Biochemist: How does an antibody cover a greasy patch while also satisfying the charged and polar groups around it? That is the problem at this site on acyl-coenzyme A thioesterase THEM4 from Hydra vulgaris.

The target sequence is: MERLDIPDDSWSKKAKESNALLENFAQLNNWEKHDLVKQTGDIRTYGRCGNEKIFYGALFYSIHEQRAKGSITYGPWSSNGTNYVHGGAIATHHDSIAGTLVTKLFGPCVTAYLNINYKSPMSVGSTFLYECDVKKVEGRKIFVENKIFSFEHEQVVGDASALFVMLKKDLL

The starting antibody Fv is: VH: QVQLVQSGAEVKKPGASVKVSCKASGYTSALSLIHWVRQAPGQGLEWMGYIIPLVGSTKYNEKFKGKATMTSDTSASTAYMELSSLRSDDTAVYYCARKDLVSNDQREYWGQGTTVTVSS VL: DIVMTQSPSTLSASVGDRVTITCKASQSIMNFLAWYQQKPGKAPKLLISDATSLQSGVPSRFSGSGSGTEFTLTISSLQPDDFATYFCQQKGDDPRTFGQGTKLEIK

Predicted structure:
């Protein structure tokens, strides 16, 4: 099975550095790695167009802290045609990160809304760091906030807020 | 709160070395960079490079490669910058500054500066 | 290296004045620009990141604008505590570079 979260020679230097930094952080803080395995028909894990990765990076999370941190590098096929990452690719990643975390914490959930701010352009080929935090749980409602940080420019380049709703077992 | 405390002022002769320290009073769960910035007397600010203490990775402004060596000691929560083969134009205040890579508040924390004077 | 040119180099103003400091980059840095304040004998203090984002604890009389190659720091009503030297810094490309500074003096 193809892995999108294991460094190889195709990864940029910044992507390898970001991954090593996150692996060391996770080891020191007892965070777990989510295995990013390509699944056919799943937009969240479809990572290639021909021989080029659409994106790559790793996701680490803590059940205890209700948080996730990770890295992502976007390939050329995530472009909006101008050397910048398409807003839809960014949105897919926000939803995927938050959905993965809340599913790990609370079981199956669905996205009720996703509000995204695109603060700065995100260049294809650059490596981004991100954080996802559960901010509030009210019954079946899970409120989440994301931030995307440019490693290269040391600056927040986007954020999101989202609401997830827990599914009952018999609705799966 | 994160606080950065730098080593005290140094007076050196040309040709000597100096090692400036920058001790952080706290460790955050965020990923961190320690930048070094110099300011010659009456002059502006000049970026020298950074170190990522967690992994020991460095990036140097090419102007200072061979002049400056940045290291860290994670067990002591301290970053170091060594300047070699000192000349009078290395006289400056040297600052360390900390930036967390994945942080909501975007805060920077600066040391108080270390004055290095090179005189014959 | 990206050259950051500030103007003016020195600015004299009175308490209550509206002041504007500009910073021009030799090539586009998008919005990857910071503004710093520095008082004599002290470390620089970050005022504005992302060209426009005011840092926590910085008075609302400070604002930043611009993108690409031209950027502006504005102090809407000058206070006694605002007399200092101001620097822009670009983070669009390495090496990161500062402007030469603008000294804001009491008139």
């Amino acid at each position: 099975m193809e892995r999108l979260d294991i460094p190889d020679d195709s990864w940029s230097k910044k992507a390898k550095e970001s991954n090593a930094l996150l692996e060391n952080f996770a080891q020191l803080n007892n965070w777990e790695k989510h295995d990013l395995v390509k699944q056919t028909g799943d937009i969240r894990t479809y990572g290639r167009c021909g021989n080029e990765k659409i994106f790559y990076g790793a996701l680490f999370y803590s059940i205890h802290e209700q948080r996730a941190k990770g890295s992502i590098t976007y390939g050329p096929w995530s472009s909006n045609g101008t050397n910048y990452v398409h807003g839809g690719a960014i949105a897919t990643h926000h939803d995927s990160i938050a959905g993965t975390l809340v599913t790990k914490l609370f079981g199956p959930c669905v996205t009720a809304y996703l509000n995204i701010n695109y603060k700065s352009p995100m260049s294809v080929g650059s490596t981004f760091l991100y954080e996802c935090d559960v901010k509030k749980v009210e019954g079946r409602k899970i409120f989440v906030e994301n931030k995307i940080f440019s490693f290269e420019h040391e600056q927040v380049v986007g954020d999101a807020s989202a609401l997830f709703v827990m599914l009952k077992k018999d609705l799966l | 709160q994160v606080q950065l405390v730098q080593s005290g002022a140094e007076v050196k002769k040309p040709g000597a070395s100096v090692k400036v320290s920058c001790k952080a009073s706290g460790y955050t769960s965020a990923l961190s960079l320690i930048h070094w910035v110099r300011q010659a007397p009456g002059q502006g600010l000049e970026w020298m490079g950074y170190i990522i203490p967690l992994v020991g990775s460095t990036k140097y402004n090419e102007k200072f490669k061979g002049k400056a060596t940045m290291t860290s000691d994670t067990s002591a929560s301290t970053a170091y910058m060594e300047l070699s083969s000192l000349r009078s134009d290395d006289t400056a205040v040297y600052y360390c500054a900390r930036k967390d890579l994945v942080s909501n508040d975007q805060r920077e924390y600066w040391g108080q500066g270390t004055t290095v004077t090179v005189s014959s | 290296d990206i050259v950051m040119t500030q103007s003016p180099s020195t600015l004299s103003a009175s308490v209550g004045d509206r002041v504007t400091i500009t910073c021009k980059a030799s090539q586009s840095i998008m919005n990857f620009l910071a503004w710093y304040q520095q008082k004599p004998g002290k470390a620089p203090k970050l005022l504005i990141s992302d060209a426009t984002s005011l840092q926590s604890g910085v008075p609302s009389r400070f604002s930043g604008s611009g993108s690409g190659t031209e950027f502006t720091l504005t102090i809407s009503s000058l206070q006694p505590d605002d007399f200092a030297t101001y620097f822009c810094q670009q983070k669009g490309d390495d090496p990161r570079t500062f402007g030469q500074g603008t000294k804001l003096e009491i008139k």

Structural biologist: The structures are computed, and each outcome reflects how a prediction model rates the interface, so nothing here is measured. H: and L: mark the binder's heavy and light chains, target residues have no prefix, and numbering runs sequentially along each chain. We compare each mutant with the parent, the best design so far.

Biochemist: What does H:N104Q + L:N31L do?

Structural biologist: It ranks far worse. In the parent, H:N104 in CDR-H3 only grazes the target, while L:N31 in CDR-L1 hydrogen bonds to S120 and Q155. A branched hydrocarbon may fit poorly among those polar groups, but the mutant cannot be placed reliably, and either edit could be responsible.

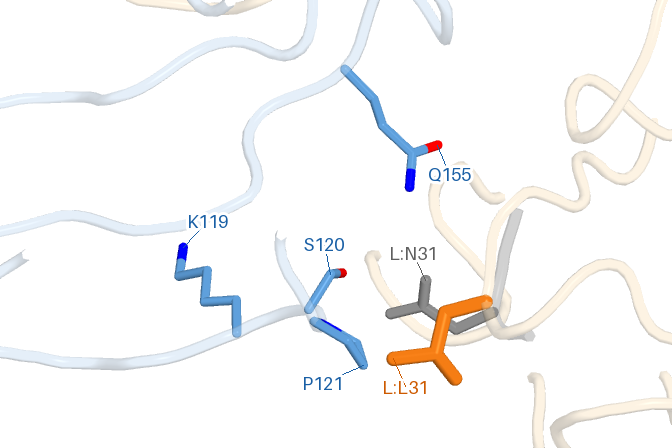
L:N31L near K119, S120, P121 and Q155, with the old side chain gray, the new one orange and target residues blue. Each close-up shows one of several predicted models, with close polar atoms joined by dashes; the text counts only contacts that most of the models share.

Biochemist: And L:L33Q + L:G92Q?

Structural biologist: The ranking is about the same, so the parent stays. Position L:33 in CDR-L1 loses a faint contact with Q155, and L:92 in CDR-L3 brushes H153 with either residue. Neither seems to contribute much directly.

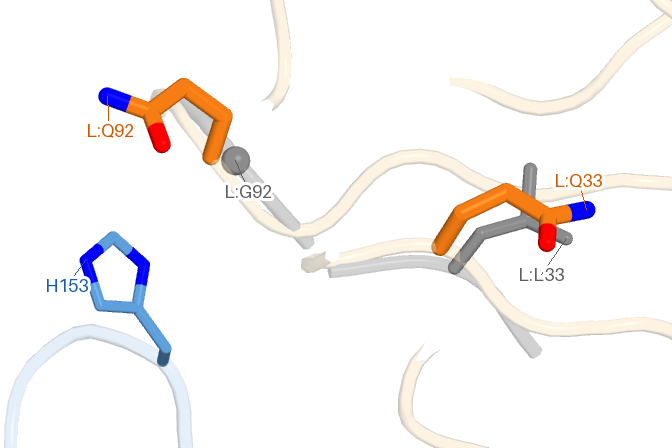
L:L33Q + L:G92Q, shown with target H153.

Biochemist: What about H:K99R + L:F32Y?

Structural biologist: Predicted binding is essentially unchanged, and neither edit is kept. In CDR-H3, arginine preserves the positive charge beside E154 and hydrogen bonds to its backbone, but gives up lysine's contact with F149. In CDR-L1, tyrosine lies against S120, H153 and Q155 just as phenylalanine does.

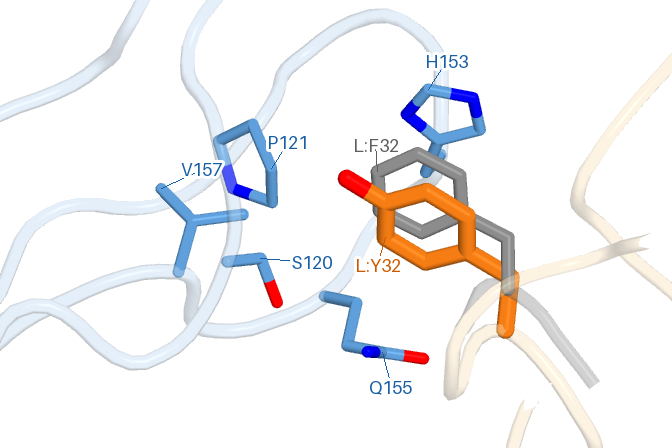
L:F32Y among target S120, P121, H153, Q155 and V157.

Biochemist: How does H:Q106S fare?

Structural biologist: It ranks level with the parent, which stays. The CDR-H3 glutamine reaches V156, whereas the shorter serine makes no lasting contact, suggesting that this interaction is dispensable.

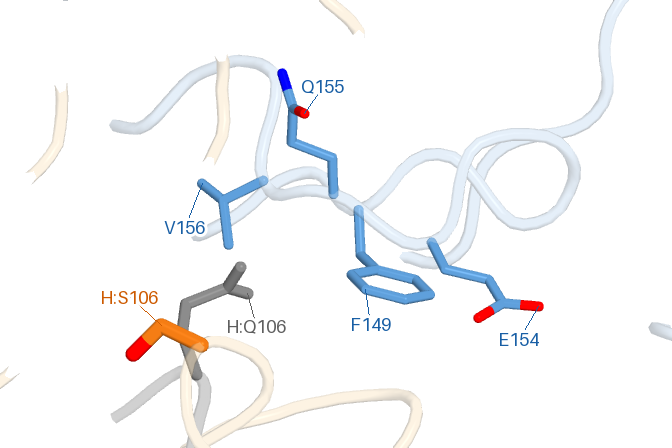
H:Q106S with target F149, E154, Q155 and V156.

Biochemist: What happens with L:N31K + L:G92Y?

Structural biologist: That mutant is expected to be a far weaker binder. Lysine replaces the compact amide that bonds to S120 and Q155 with a long, charged chain, and tyrosine adds a ring near H153. Crowding at either position is plausible, though there is no dependable structure to show it.

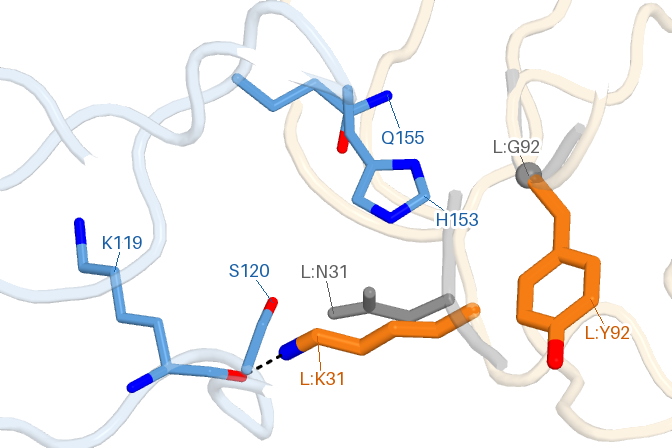
L:N31K + L:G92Y near target K119, S120, H153 and Q155.

Biochemist: And H:L33I + L:M30F?

Structural biologist: It ranks better and becomes the parent. Isoleucine in CDR-H1 keeps leucine's contact with E154. In CDR-L1, methionine touches Y84 and P121, while phenylalanine meets only P121, but aromatic rings often sit well against proline. Elsewhere, H:Y50 and H:S57 gain hydrogen bonds to K14 and E17 respectively, although some contact with F25 and L129 goes. Neither edit can be credited alone.

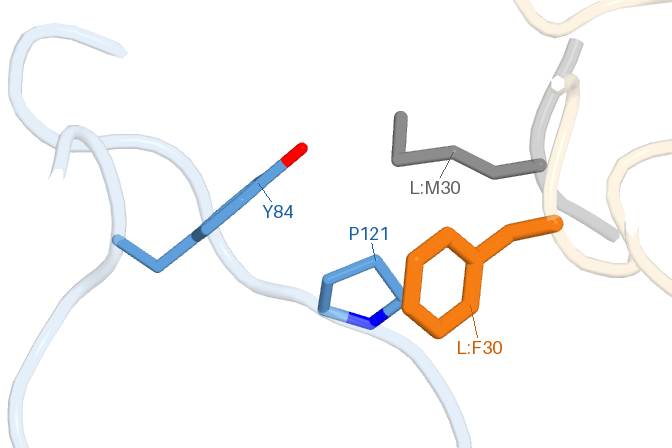
L:M30F beside target Y84 and P121.

Biochemist: What does H:A30T + L:D93S do to that parent?

Structural biologist: A stronger binder is expected, and both edits carry forward. Position H:30 in CDR-H1 goes from skimming L21 and L28 to skimming L21 and N24, while L:93 in CDR-L3 has no stable contact either way. Those contacts explain little. The benefit may be indirect, since H:L31 now meets N24, H:I52 meets L21, and H:K99 shifts from E154 to F149.

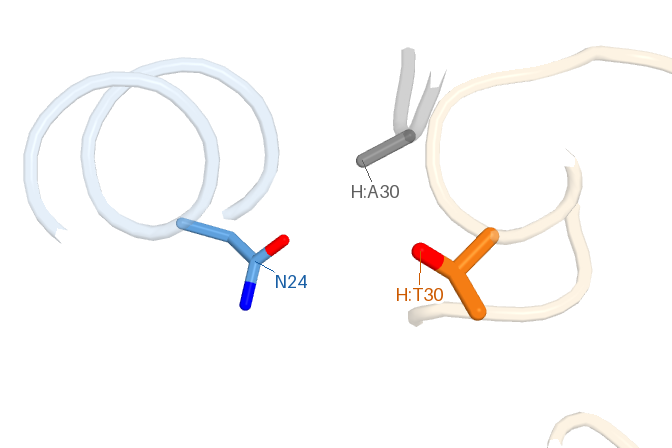
H:A30T near target N24, with the old binder laid onto the new pose.

Biochemist: How about H:S29F?

Structural biologist: This mutant ranks better and is the new parent. Neither serine nor phenylalanine steadily touches the target, so I infer that the ring changes how CDR-H1 sits. H:L31 gains L28, H:I33 moves from E154 to F151, and H:I52 trades F151 for E17, while H:K99 leaves F149. The first two changes give hydrophobic side chains hydrophobic partners, which may help.

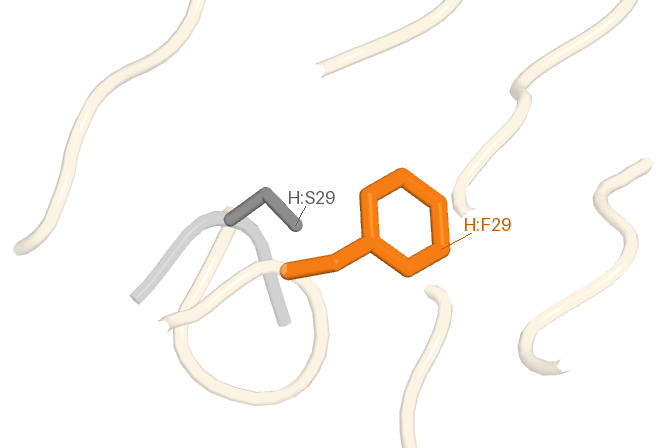
H:S29F, with no target residue close enough to be drawn.

Biochemist: What comes of H:K99D + L:F30W?

Structural biologist: It ranks far worse and is dropped. The parent's H:K99 rests against E154, so aspartate would put like charges together. Repulsion would fit the earlier tolerance of arginine there. However, tryptophan might also be too large beside P121, and the predicted complex is too uncertain to tell.

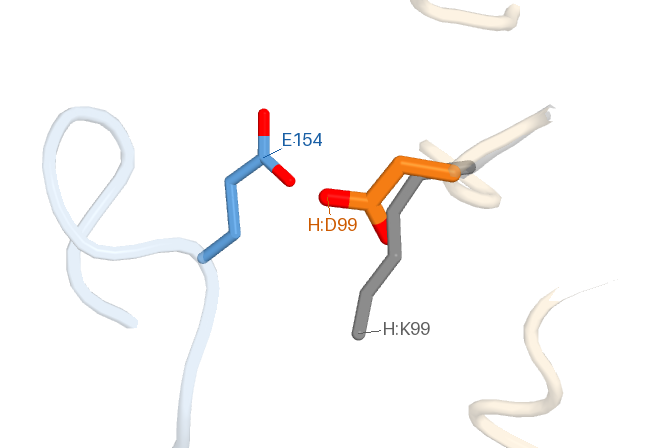
H:K99D beside target E154, with the mutant laid onto the parent's pose.

Biochemist: And H:L31I + H:V102A?

Structural biologist: The prediction is a much weaker binder, so the parent stands. H:V102 in CDR-H3 nestles among L21, L22, F25 and L129. Alanine keeps the backbone hydrogen bond to K69 and touches L129 and F149, but no longer reaches the helix. Meanwhile H:31 exchanges N24 and L28 for L21, and H:T30 loses the hydrogen bond it makes to N24 in this parent. Poorer filling of the hydrophobic patch is a likely cause, with either edit contributing.

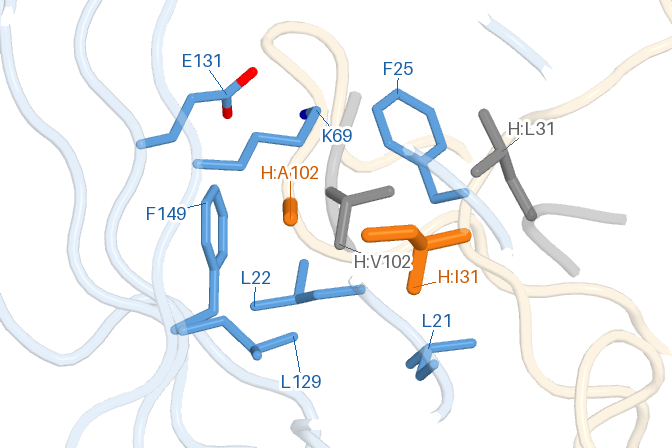
H:L31I + H:V102A near target L21, L22, F25, K69, L129 and F149, with the old binder laid onto the new pose.

Biochemist: Where does H:L31P + L:R96Q land?

Structural biologist: It ranks worse and is set aside. Proline touches only L21, where leucine spans N24, F25 and L28. In CDR-L3, L:R96 forms a salt bridge with E154 and a hydrogen bond to the E152 backbone, and neutral glutamine keeps neither. Both the lost packing and the lost charge pair could matter.

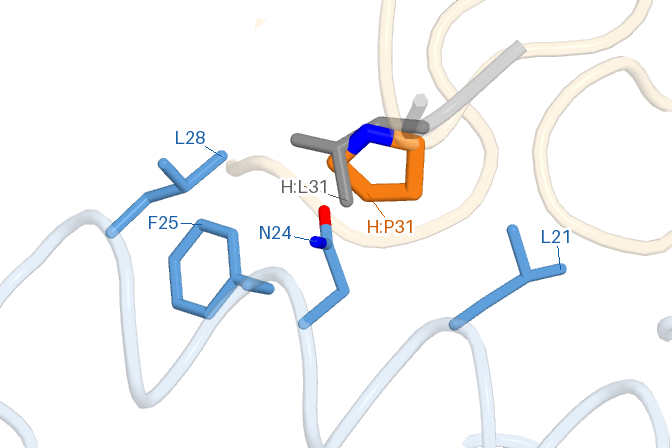
H:L31P with target L21, N24, F25 and L28.

Biochemist: What about H:L54M + L:D50L?

Structural biologist: We expect a weaker binder, so neither edit is retained. Methionine in CDR-H2 keeps L21 and N24 but loses leucine's contact with A20. In CDR-L2, the new leucine still lies against Q155, without the backbone hydrogen bond seen with aspartate. A looser fit on the helix or a poorer polar match could explain it.

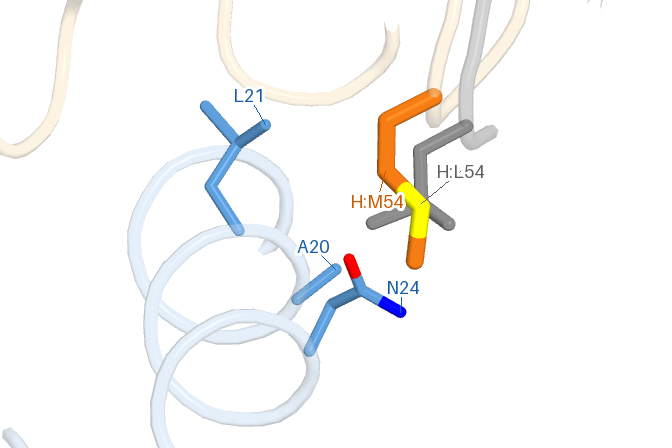
H:L54M against target A20, L21 and N24.

Biochemist: How does L:F30E + L:N31G compare?

Structural biologist: It ranks about equally, and the parent remains. Glutamate still contacts P121 and adds a hydrogen bond to Y84. Glycine keeps the backbone bond to Q155 but loses asparagine's side-chain bonds to K119, S120 and Q155. Either glutamate compensates or those bonds are not essential. The earlier leucine and lysine mutants may therefore suffer from bulk at L:31, or from their accompanying edits.

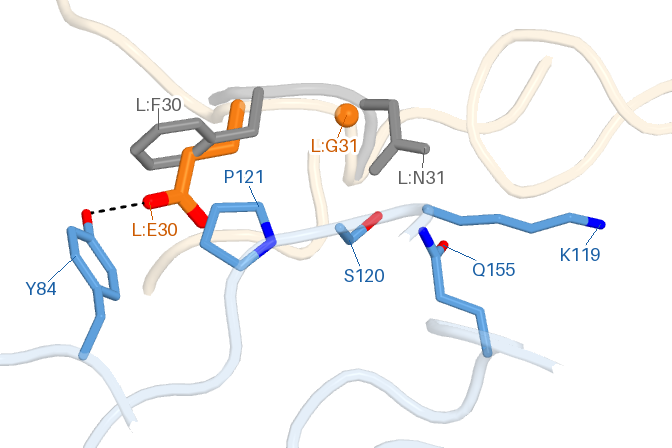
L:F30E + L:N31G near target Y84, K119, S120, P121 and Q155.

Biochemist: And H:S57Y?

Structural biologist: That one ranks worse and is not kept. The CDR-H2 serine both touches E17 and hydrogen bonds to it. Tyrosine leans on K13 and E17 without that bond, probably because its hydroxyl sits too far out.

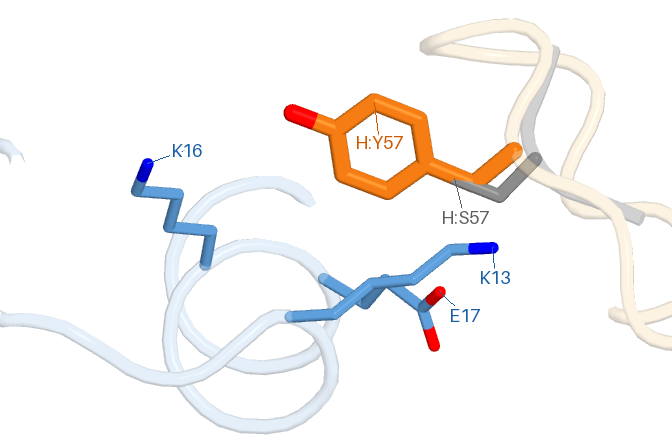
H:S57Y beside target K13, K16 and E17.

Biochemist: Which design is best overall?

Structural biologist: The one carrying H:S29F + H:A30T + H:L33I + L:M30F + L:D93S. It ranks far better than the start, and its interface is predicted with confidence.

Its sequence is: VH: QVQLVQSGAEVKKPGASVKVSCKASGYTFTLSIIHWVRQAPGQGLEWMGYIIPLVGSTKYNEKFKGKATMTSDTSASTAYMELSSLRSDDTAVYYCARKDLVSNDQREYWGQGTTVTVSS VL: DIVMTQSPSTLSASVGDRVTITCKASQSIFNFLAWYQQKPGKAPKLLISDATSLQSGVPSRFSGSGSGTEFTLTISSLQPDDFATYFCQQKGSDPRTFGQGTKLEIK

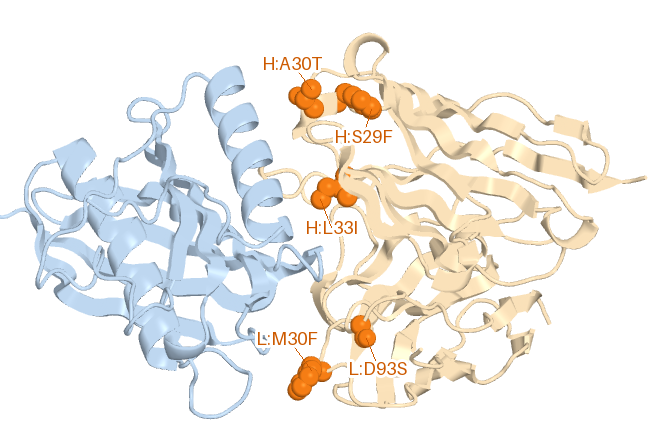
The whole final complex, with the target pale blue, the binder pale orange and side chains that differ from the start as orange spheres.

Biochemist: So what does this target want from a binder?

Structural biologist: The predictions favor aliphatic side chains that fill the hydrophobic patch: H:L31, H:L54 and H:V102 along the helix from A20 to L28, with H:I33 and H:L101 against F151. They also favor phenylalanine at H:29, apparently as indirect support.

Around that patch, they favor matched polar groups. E154 is met by L:R96, H:H35 and a positive residue at H:99, while E17 suits the short hydroxyl side chain of H:S57. Near S120 and Q155, the preferred designs have an aromatic ring at L:32, a compact residue at L:31 and aspartate at L:50. Position L:30 covers P121 with phenylalanine, or with glutamate when L:31 is glycine.

The predictions argue against tyrosine at H:57. More tentatively, because these edits come in pairs, they discourage an acid at H:99, removing the charge at L:96 or L:50, leucine or lysine at L:31, and shrinking or reshaping the hydrophobic side chains that face the helix.